A binder at this site has to cover exposed aromatic and aliphatic side chains while accommodating the acidic groups scattered among them, on a surface built from helices and loops. The target was a hemerythrin domain-containing protein from Sulfurihydrogenibium, and the binder was a 122-residue nanobody (VHH).

Target sequence: MFEKEIEELIDEHKAINKVLKEFEKKLDNFTVLDAENLLNFVLTEVENHAIKEDEIFLPKVLKIYPNYDAESFSFAHSTIREEADYLKQAIKDVNLGKSKEDILKTYAKKLIRMIYDHFLEEENFFFPDIKRIKEKDGKYIMEEIDLKEEKEWL

Starting nanobody: EVQLQASGGGFVQPGGSLRLSCAASGATFRSGIMGWFRQAPGKEREFVSAIRAGGLPIHYYADSVKGRFTISRDNSKNTVYLQMNSLRAEDTATYYCAWKRFFGLGGEADYWGQGTQVTVSS

The two are predicted to dock like this:
């Protein structure tokens, strides 16, 4: 189920990751302007992507499979917003002379890593489960297609 | 830093019960799999039970513990539990909890807790 929607979301991950890679290249000499540009990108493009997942995609999933754990899916969106707020405050502190510009790369690196990790989590844990939702006998079930990788860890 | 703290072990007679806890700190797990493993002296570590940390409510049990052990999670406490009933001498081991990302083929857990000792003896 939802394979076309998931493919679109993964394409957005790739586009976002490409931009984040460019910011990552700047970390050794990360300026206030670089931090402001990263923050703006996160508060616009990354946030719009998260809103699409939370307000468009997940409601469609819950309509057909109400027991899906959407809260766990969305949990990282709140932690990314919190870390963006920390970067925002760090920029303010540098502009007010309360901190050195050099601290901004630490906040930026953490924020970028959190976004990368969340996209991997969606692609490798949450999206595969949603694809396994199938209709059987008038209700939706998790198809036991193949849990071999998970069982191999066990 | 991420840490897994296993607790609840102890000394118990055959037929008794214990409840193990694995509390995570330094991260909140809402994906991947939390597992319990055990190792007796001179033996290889073996799988006991696992549960998804988020997503669909999927549980796993080794055949040797099915019907006697129950795994559960409490996301509000960032904790996984293993209720062990009808304990036998063969269940004597150090019990370890572990967490693994659900992605990536094979390999070891990403984090391991310290062990908690379970001893079942008359």
């Amino acid at each position: 189920m939802f394979e076309k929607e998931i493919e679109e979301l993964i394409d957005e991950h790739k586009a976002i990751n490409k931009v984040l890679k460019e910011f990552e290249k700047k970390l050794d000499n990360f300026t206030v302007l670089d931090a402001e540009n990263l923050l703006n990108f996160v508060l616009t493009e990354v946030e719009n992507h998260a809103i699409k997942e939370d307000e468009i995609f997940l409601p469609k999933v819950l309509k057909i499979y109400p027991n899906y754990d959407a809260e766990s899916f969305s949990f990282a969106h709140s932690t990314i917003r919190e870390e963006a707020d920390y970067l925002k405050q760090a920029i303010k502190d540098v502009n007010l002379g309360k901190s050195k510009e050099d601290i901004l790369k630490t906040y930026a690196k953490k924020l970028i890593r959190m976004i990368y990790d969340h996209f991997l989590e969606e692609e490798n844990f949450f999206f595969p489960d949603i694809k396994r939702i199938k209709e059987k006998d008038g209700k939706y079930i998790m198809e036991e297609i193949d849990l071999k990788e998970e069982k191999e860890w066990l | 830093e991420v840490q897994l703290q296993a607790s609840g072990g102890g000394f118990v007679q055959p037929g008794g019960s214990l409840r193990l806890s694995c509390a995570a700190s330094g991260a909140t797990f809402r994906s991947g799999i939390m597992g319990w493993f055990r190792q007796a002296p001179g033996k290889e570590r073996e799988f006991v039970s696992a549960i998804r940390a988020g997503g669909l409510p999927i549980h796993y049990y080794a055949d040797s513990v099915k019907g006697r052990f129950t795994i559960s999670r409490d996301n509000s406490k960032n904790t996984v539990y293993l209720q062990m009933n009808s304990l036998r001498a063969e269940d004597t081991a150090t019990y370890y909890c572990a967490w693994k990302r659900f992605f990536g083929l094979g390999g070891e857990a990403d984090y391991w807790g310290q062990g908690t000792q379970v001893t079942v003896s008359s």

Every structure and effect described here was computed, and none was confirmed by experiment. Numbering runs sequentially along each chain and follows no antibody scheme. Each variant was made from the current lead, initially the starting nanobody.

## Variant 1: position 100

With K to Q at position 100, in CDR3, interaction with the target was predicted to be essentially unaffected. Glutamine lay against target W153 as lysine had and added a hydrogen bond to it. Binder R101 gained a salt bridge to target D117, while binder I33 lost target E150. The lysine's charge appeared dispensable, but the mutation was not kept.

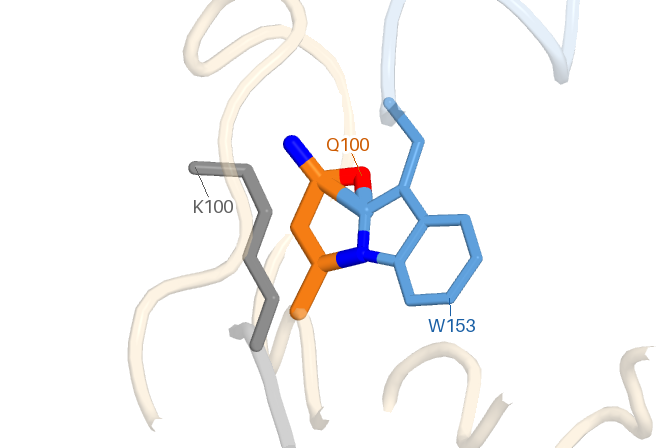
K to Q at position 100 beside target W153, with the old side chain gray, the new one orange and the target blue. These views use one predicted model apiece and draw its polar contacts as dashes; the text follows the consensus of the predictions, so the two can differ.

## Variant 2: position 50

A to V at position 50, in CDR2, produced looser predicted binding than the current lead. Both side chains only grazed target W153 and L154. Despite new nonpolar contacts elsewhere, binder Y60 lost its hydrogen bond to target E150, so the added bulk may have disturbed its neighbours.

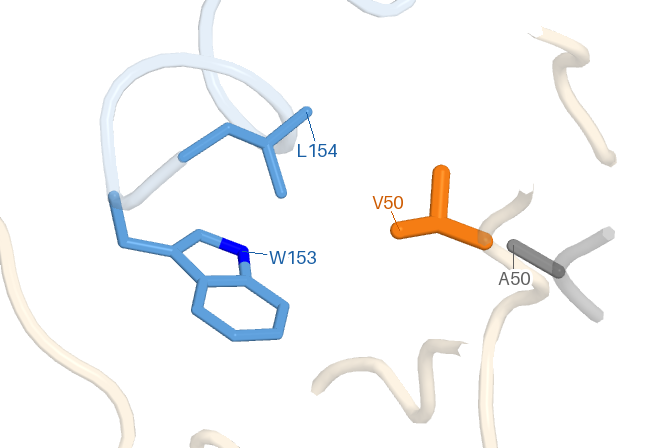
A to V at position 50, with target W153 and L154.

## Variant 3: position 52

For R to M at position 52, in CDR2, modelled binding stayed about the same, and the current lead stood. Arginine had rested on target F125 and formed salt bridges with D129 and E150, close to the target's like-charged R132. Methionine touched F125 and D129 without any charge pairing. Relief of that repulsion may have offset the lost bridges.

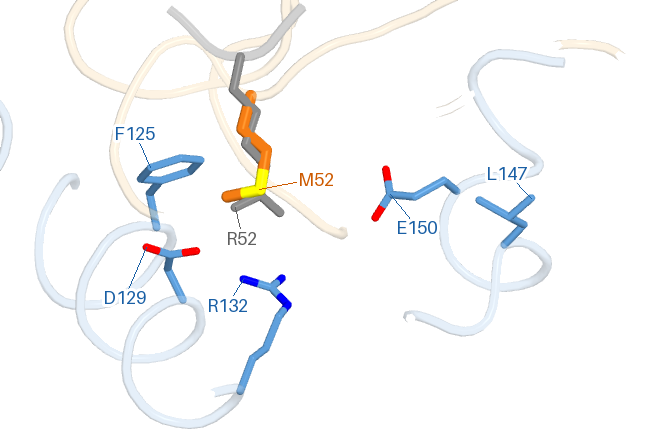
R to M at position 52, with target F125, D129, R132 and E150.

## Variant 4: position 32

Carrying G to N at position 32, in CDR1, the binder formed a weaker predicted interaction than the current lead. Glycine had brushed target F125, whereas asparagine found no stable partner. Nearby backbone gained hydrogen bonds to target E121, but binder T28 left target F75, suggesting an unhelpful shift of the loop.

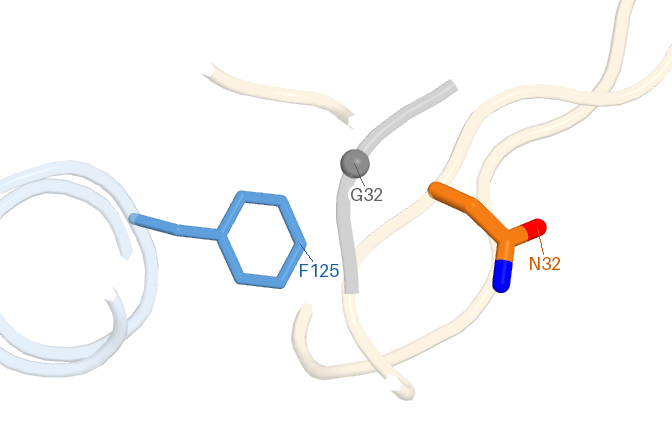
G to N at position 32, with target F125.

## Variant 5: position 103

With F to P at position 103, in CDR3, interaction was predicted to be favoured, and this variant became the current lead. Phenylalanine had hardly reached target N124, while proline sat against target F125. Binder G104 gained a backbone-to-backbone hydrogen bond with N124, binder L105 settled against that same residue, and binder R101 paired with target D117. Proline restricts the backbone and may have held the loop in a shape that suited this helix.

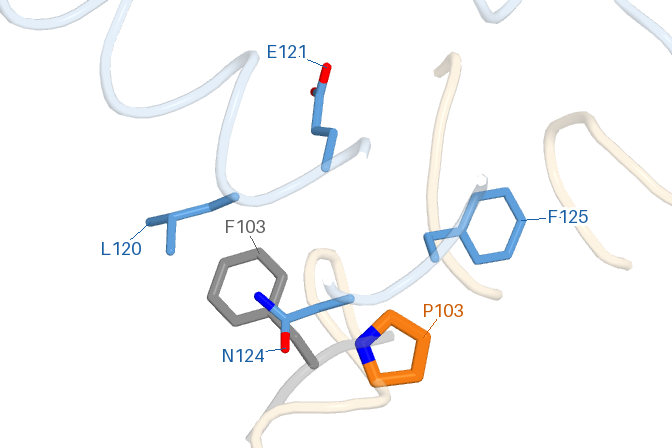
F to P at position 103, with target L120, E121, N124 and F125.

## Variant 6: position 33

I to V at position 33, in CDR1, produced predicted binding roughly equivalent to the current lead's and was not kept. The shorter side chain retained target W153 but lost E150. Binder Y60 also lost contacts, perhaps balanced by gains such as a hydrogen bond from binder N75 to target S72.

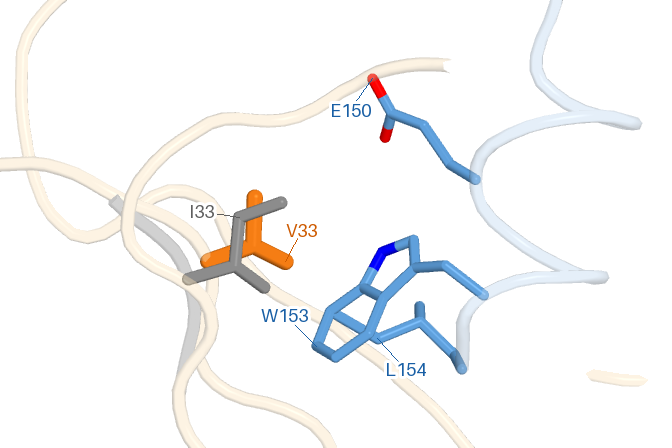
I to V at position 33, with target E150, W153 and L154.

## Variant 7: position 54

For G to V at position 54, in CDR2, predicted binding deteriorated sharply. Glycine had lain just within reach of target D69, S72, F125 and F126. The variant could not be placed reliably on the target, leaving no new contacts to interpret. Valine may have been too large for the space or incompatible with the loop's turn.

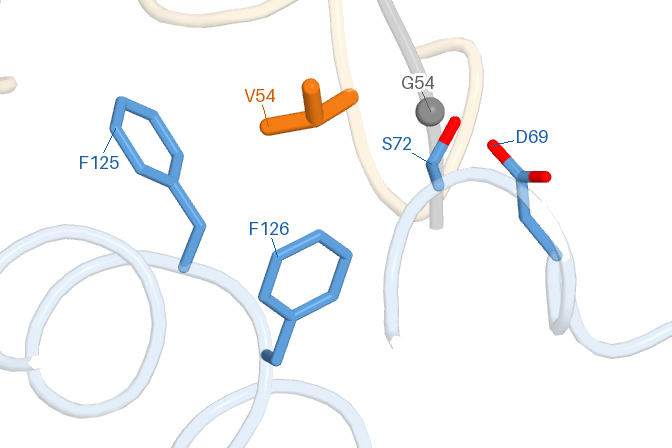
G to V at position 54, with target D69, S72, F125 and F126.

## Variant 8: position 33

Carrying I to F at position 33, the binder formed a weaker modelled interaction than the current lead. The ring met target E150 and W153 just as isoleucine had, but binder G104 and L105 lost their hold on target N124. Since valine had been tolerated, a plausible cause was extra bulk displacing CDR3.

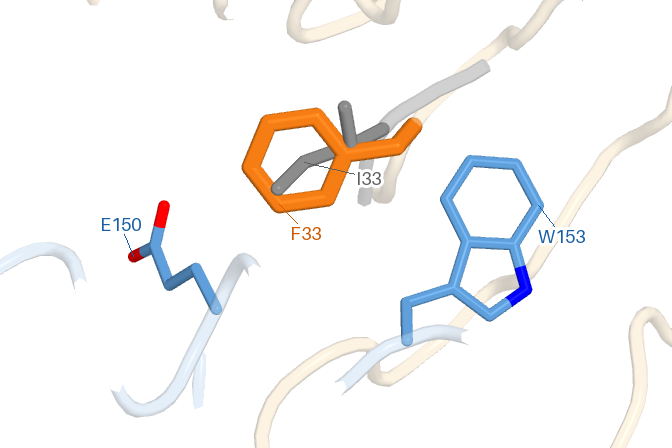
I to F at position 33, with target E150 and W153.

## Variant 9: positions 31 and 102

With S to T at position 31 and F to V at position 102, interaction was predicted to be disfavoured. In CDR1, threonine stayed against target E121, F125 and F126 but lacked serine's hydrogen bond to E121. In CDR3, valine touched target N124 instead of spanning D117, L120 and E121 as the ring had. The backbone bond from binder G104 to N124 also disappeared. Neither mutation could be blamed alone.

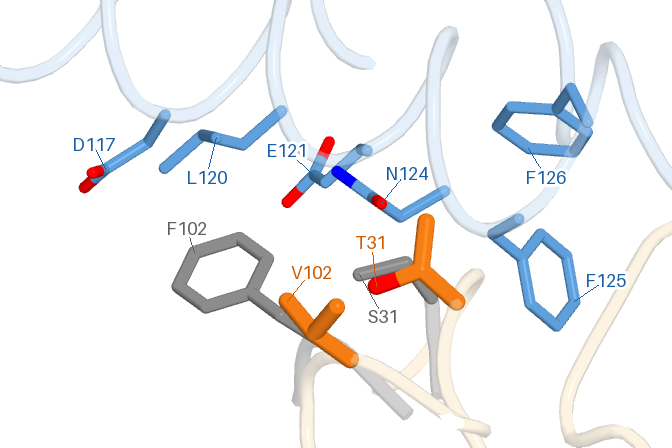
S to T at position 31 and F to V at position 102, with target D117, L120, E121, N124, F125 and F126.

## Variant 10: positions 33 and 101

I to L at position 33 together with R to E at position 101 produced far looser predicted binding than the current lead. No dependable bound arrangement emerged. Isoleucine had contacted target E150 and W153, and arginine had formed salt bridges with target D117 and E121. A glutamate facing those acids would probably be repelled, although its effect was not separated from the leucine's.

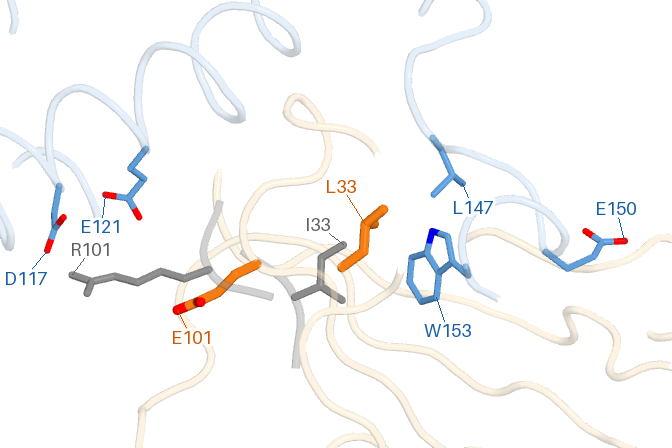
I to L at position 33 and R to E at position 101, with target D117, E121, E150 and W153.

## Variant 11: position 52

For R to V at position 52, computed binding deteriorated. Valine kept target F125 and reached I145, but gave up the salt bridges to target D129 and E150. Methionine had lost those bridges without penalty in the starting nanobody, so charge alone seemed an insufficient explanation. A long, flexible chain able to reach D129 may have mattered more.

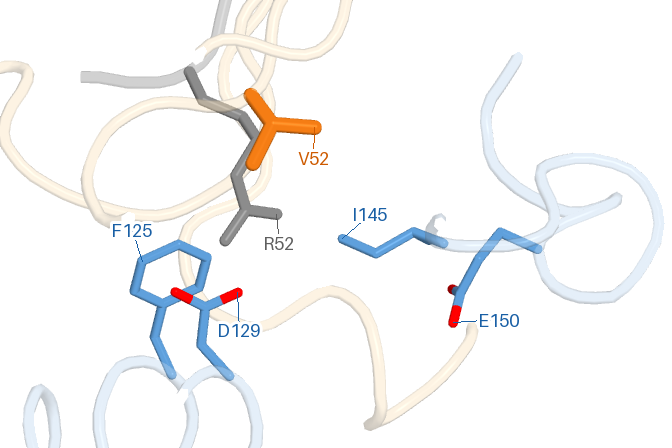
R to V at position 52, with target F125, D129, I145 and E150.

## Variant 12: position 31

Carrying S to N at position 31, the binder formed a far weaker predicted interaction than the current lead. Asparagine still touched target E121, F125 and F126, but the hydrogen bond to E121 was gone, as was the one between binder G104 and target N124. Crowding was a possible cause, though these contacts did not fully explain so large a drop.

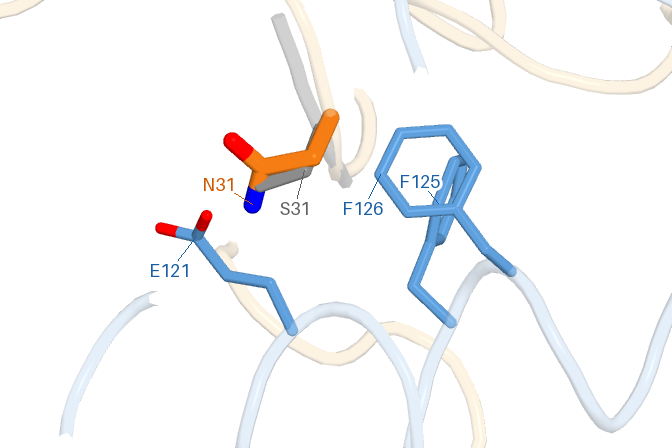
S to N at position 31, with target E121, F125 and F126.

## Variant 13: position 32

With G to D at position 32, interaction was predicted to be disfavoured. Like glycine, aspartate only skimmed target F125. Some nonpolar contacts appeared elsewhere, but salt bridges from binder R73 to target D69 and from binder R101 to target E121 were lost. Neutral asparagine had also done poorly, which suggested a need for glycine's small size or flexibility.

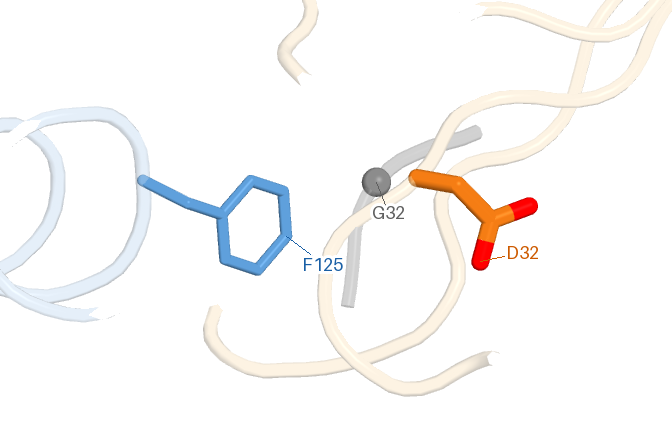
G to D at position 32, with target F125.

## Variant 14: positions 28 and 100

T to Y at position 28 together with K to Q at position 100 produced tighter predicted binding, and both mutations entered the current lead. In CDR1, tyrosine kept threonine's contact with target F75 and extended to T79, while glutamine stayed on target W153. Binder L105 added a backbone hydrogen bond to target N124 and binder R101 lay against target E121, although binder L56 lost target D129. The glutamine's earlier neutral result pointed to the tyrosine's broader surface as the cause, but tyrosine was never tested alone.

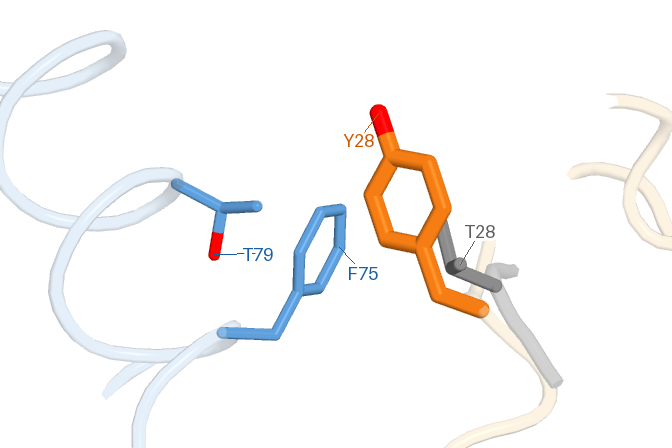
T to Y at position 28, with target F75 and T79.

## Variant 15: position 100

For Q to F at position 100, predicted binding deteriorated greatly. The ring contacted target L154 in place of W153. Binder I33 also lost W153, and binder R101 lost its salt bridge to target E121. Lysine and glutamine had both fitted here, so a rigid ring may have been too bulky to lie beside the tryptophan.

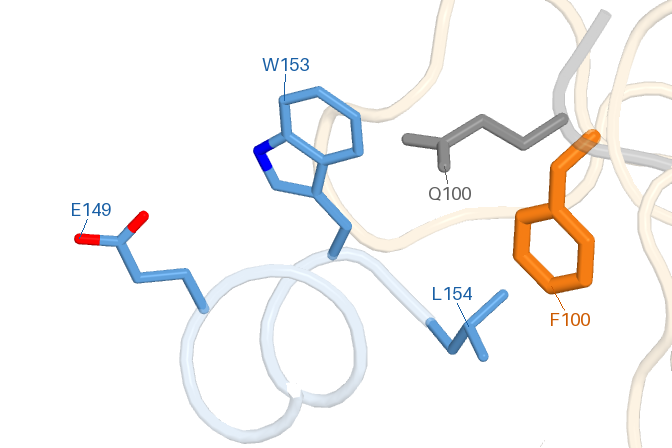
Q to F at position 100, with target E149, W153 and L154.

## Variant 16: positions 31 and 33

Carrying S to N at position 31 and I to R at position 33, the binder formed a far weaker modelled interaction than the current lead. Asparagine touched target L120 in addition to E121. Arginine kept target W153 but lost E150, despite their opposite charges. Binder Y28 left target T79, and binder G104 again lost its bond to target N124. Asparagine alone had already been very costly, so the arginine's share was unclear.

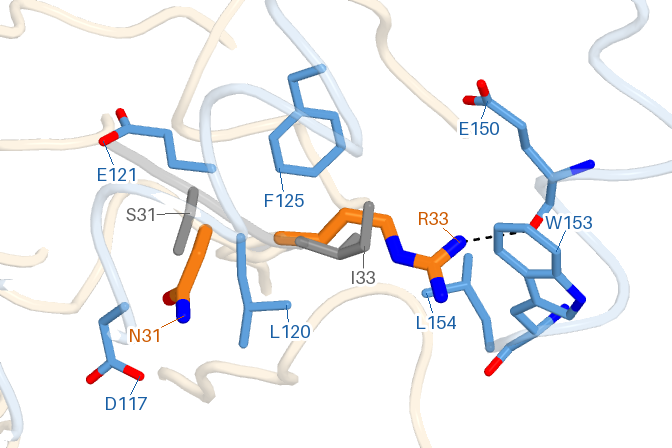
S to N at position 31 and I to R at position 33, with the old binder laid onto the new pose beside target L120, E121, E150 and W153.

## The final design

The best design was variant 14, which combined T to Y at position 28, K to Q at position 100 and F to P at position 103. Its predicted binding was far better than the starting nanobody's, and its interface was modelled with confidence.

Final sequence: EVQLQASGGGFVQPGGSLRLSCAASGAYFRSGIMGWFRQAPGKEREFVSAIRAGGLPIHYYADSVKGRFTISRDNSKNTVYLQMNSLRAEDTATYYCAWQRFPGLGGEADYWGQGTQVTVSS

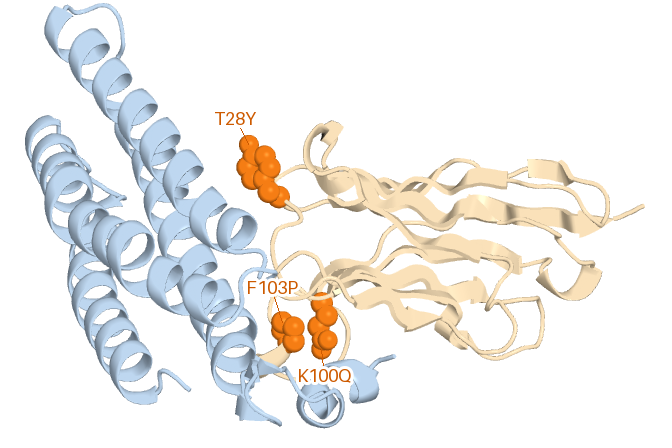
The whole final complex, with the target pale blue, the binder pale orange and the side chains that differ from the start as orange spheres.

## What this target wants from a binder

The predictions favoured a CDR3 fitted along the target's helical residues from D117 to F125. On the binder, that meant a positive R101 facing the acids, a broad F102 beside it, proline at 103, and backbone hydrogen bonds from G104 and L105 to target N124. The G104 bond was missing in several poorer variants.

Around target W153 and L154, they favoured a modest aliphatic side chain at binder position 33 and a flexible glutamine or lysine at 100, supported by framework F37, F47 and Y60. Binder position 52 suited a long side chain, with or without charge, and tyrosine at 28 probably helped by covering target F75 and T79.

The predictions argued against enlarging binder S31, G32, A50 or G54, placing phenylalanine at 33 or 100, or shortening 52 to valine. An acid at 101 and a smaller residue at 102 also looked unfavourable, though each was seen only alongside another mutation.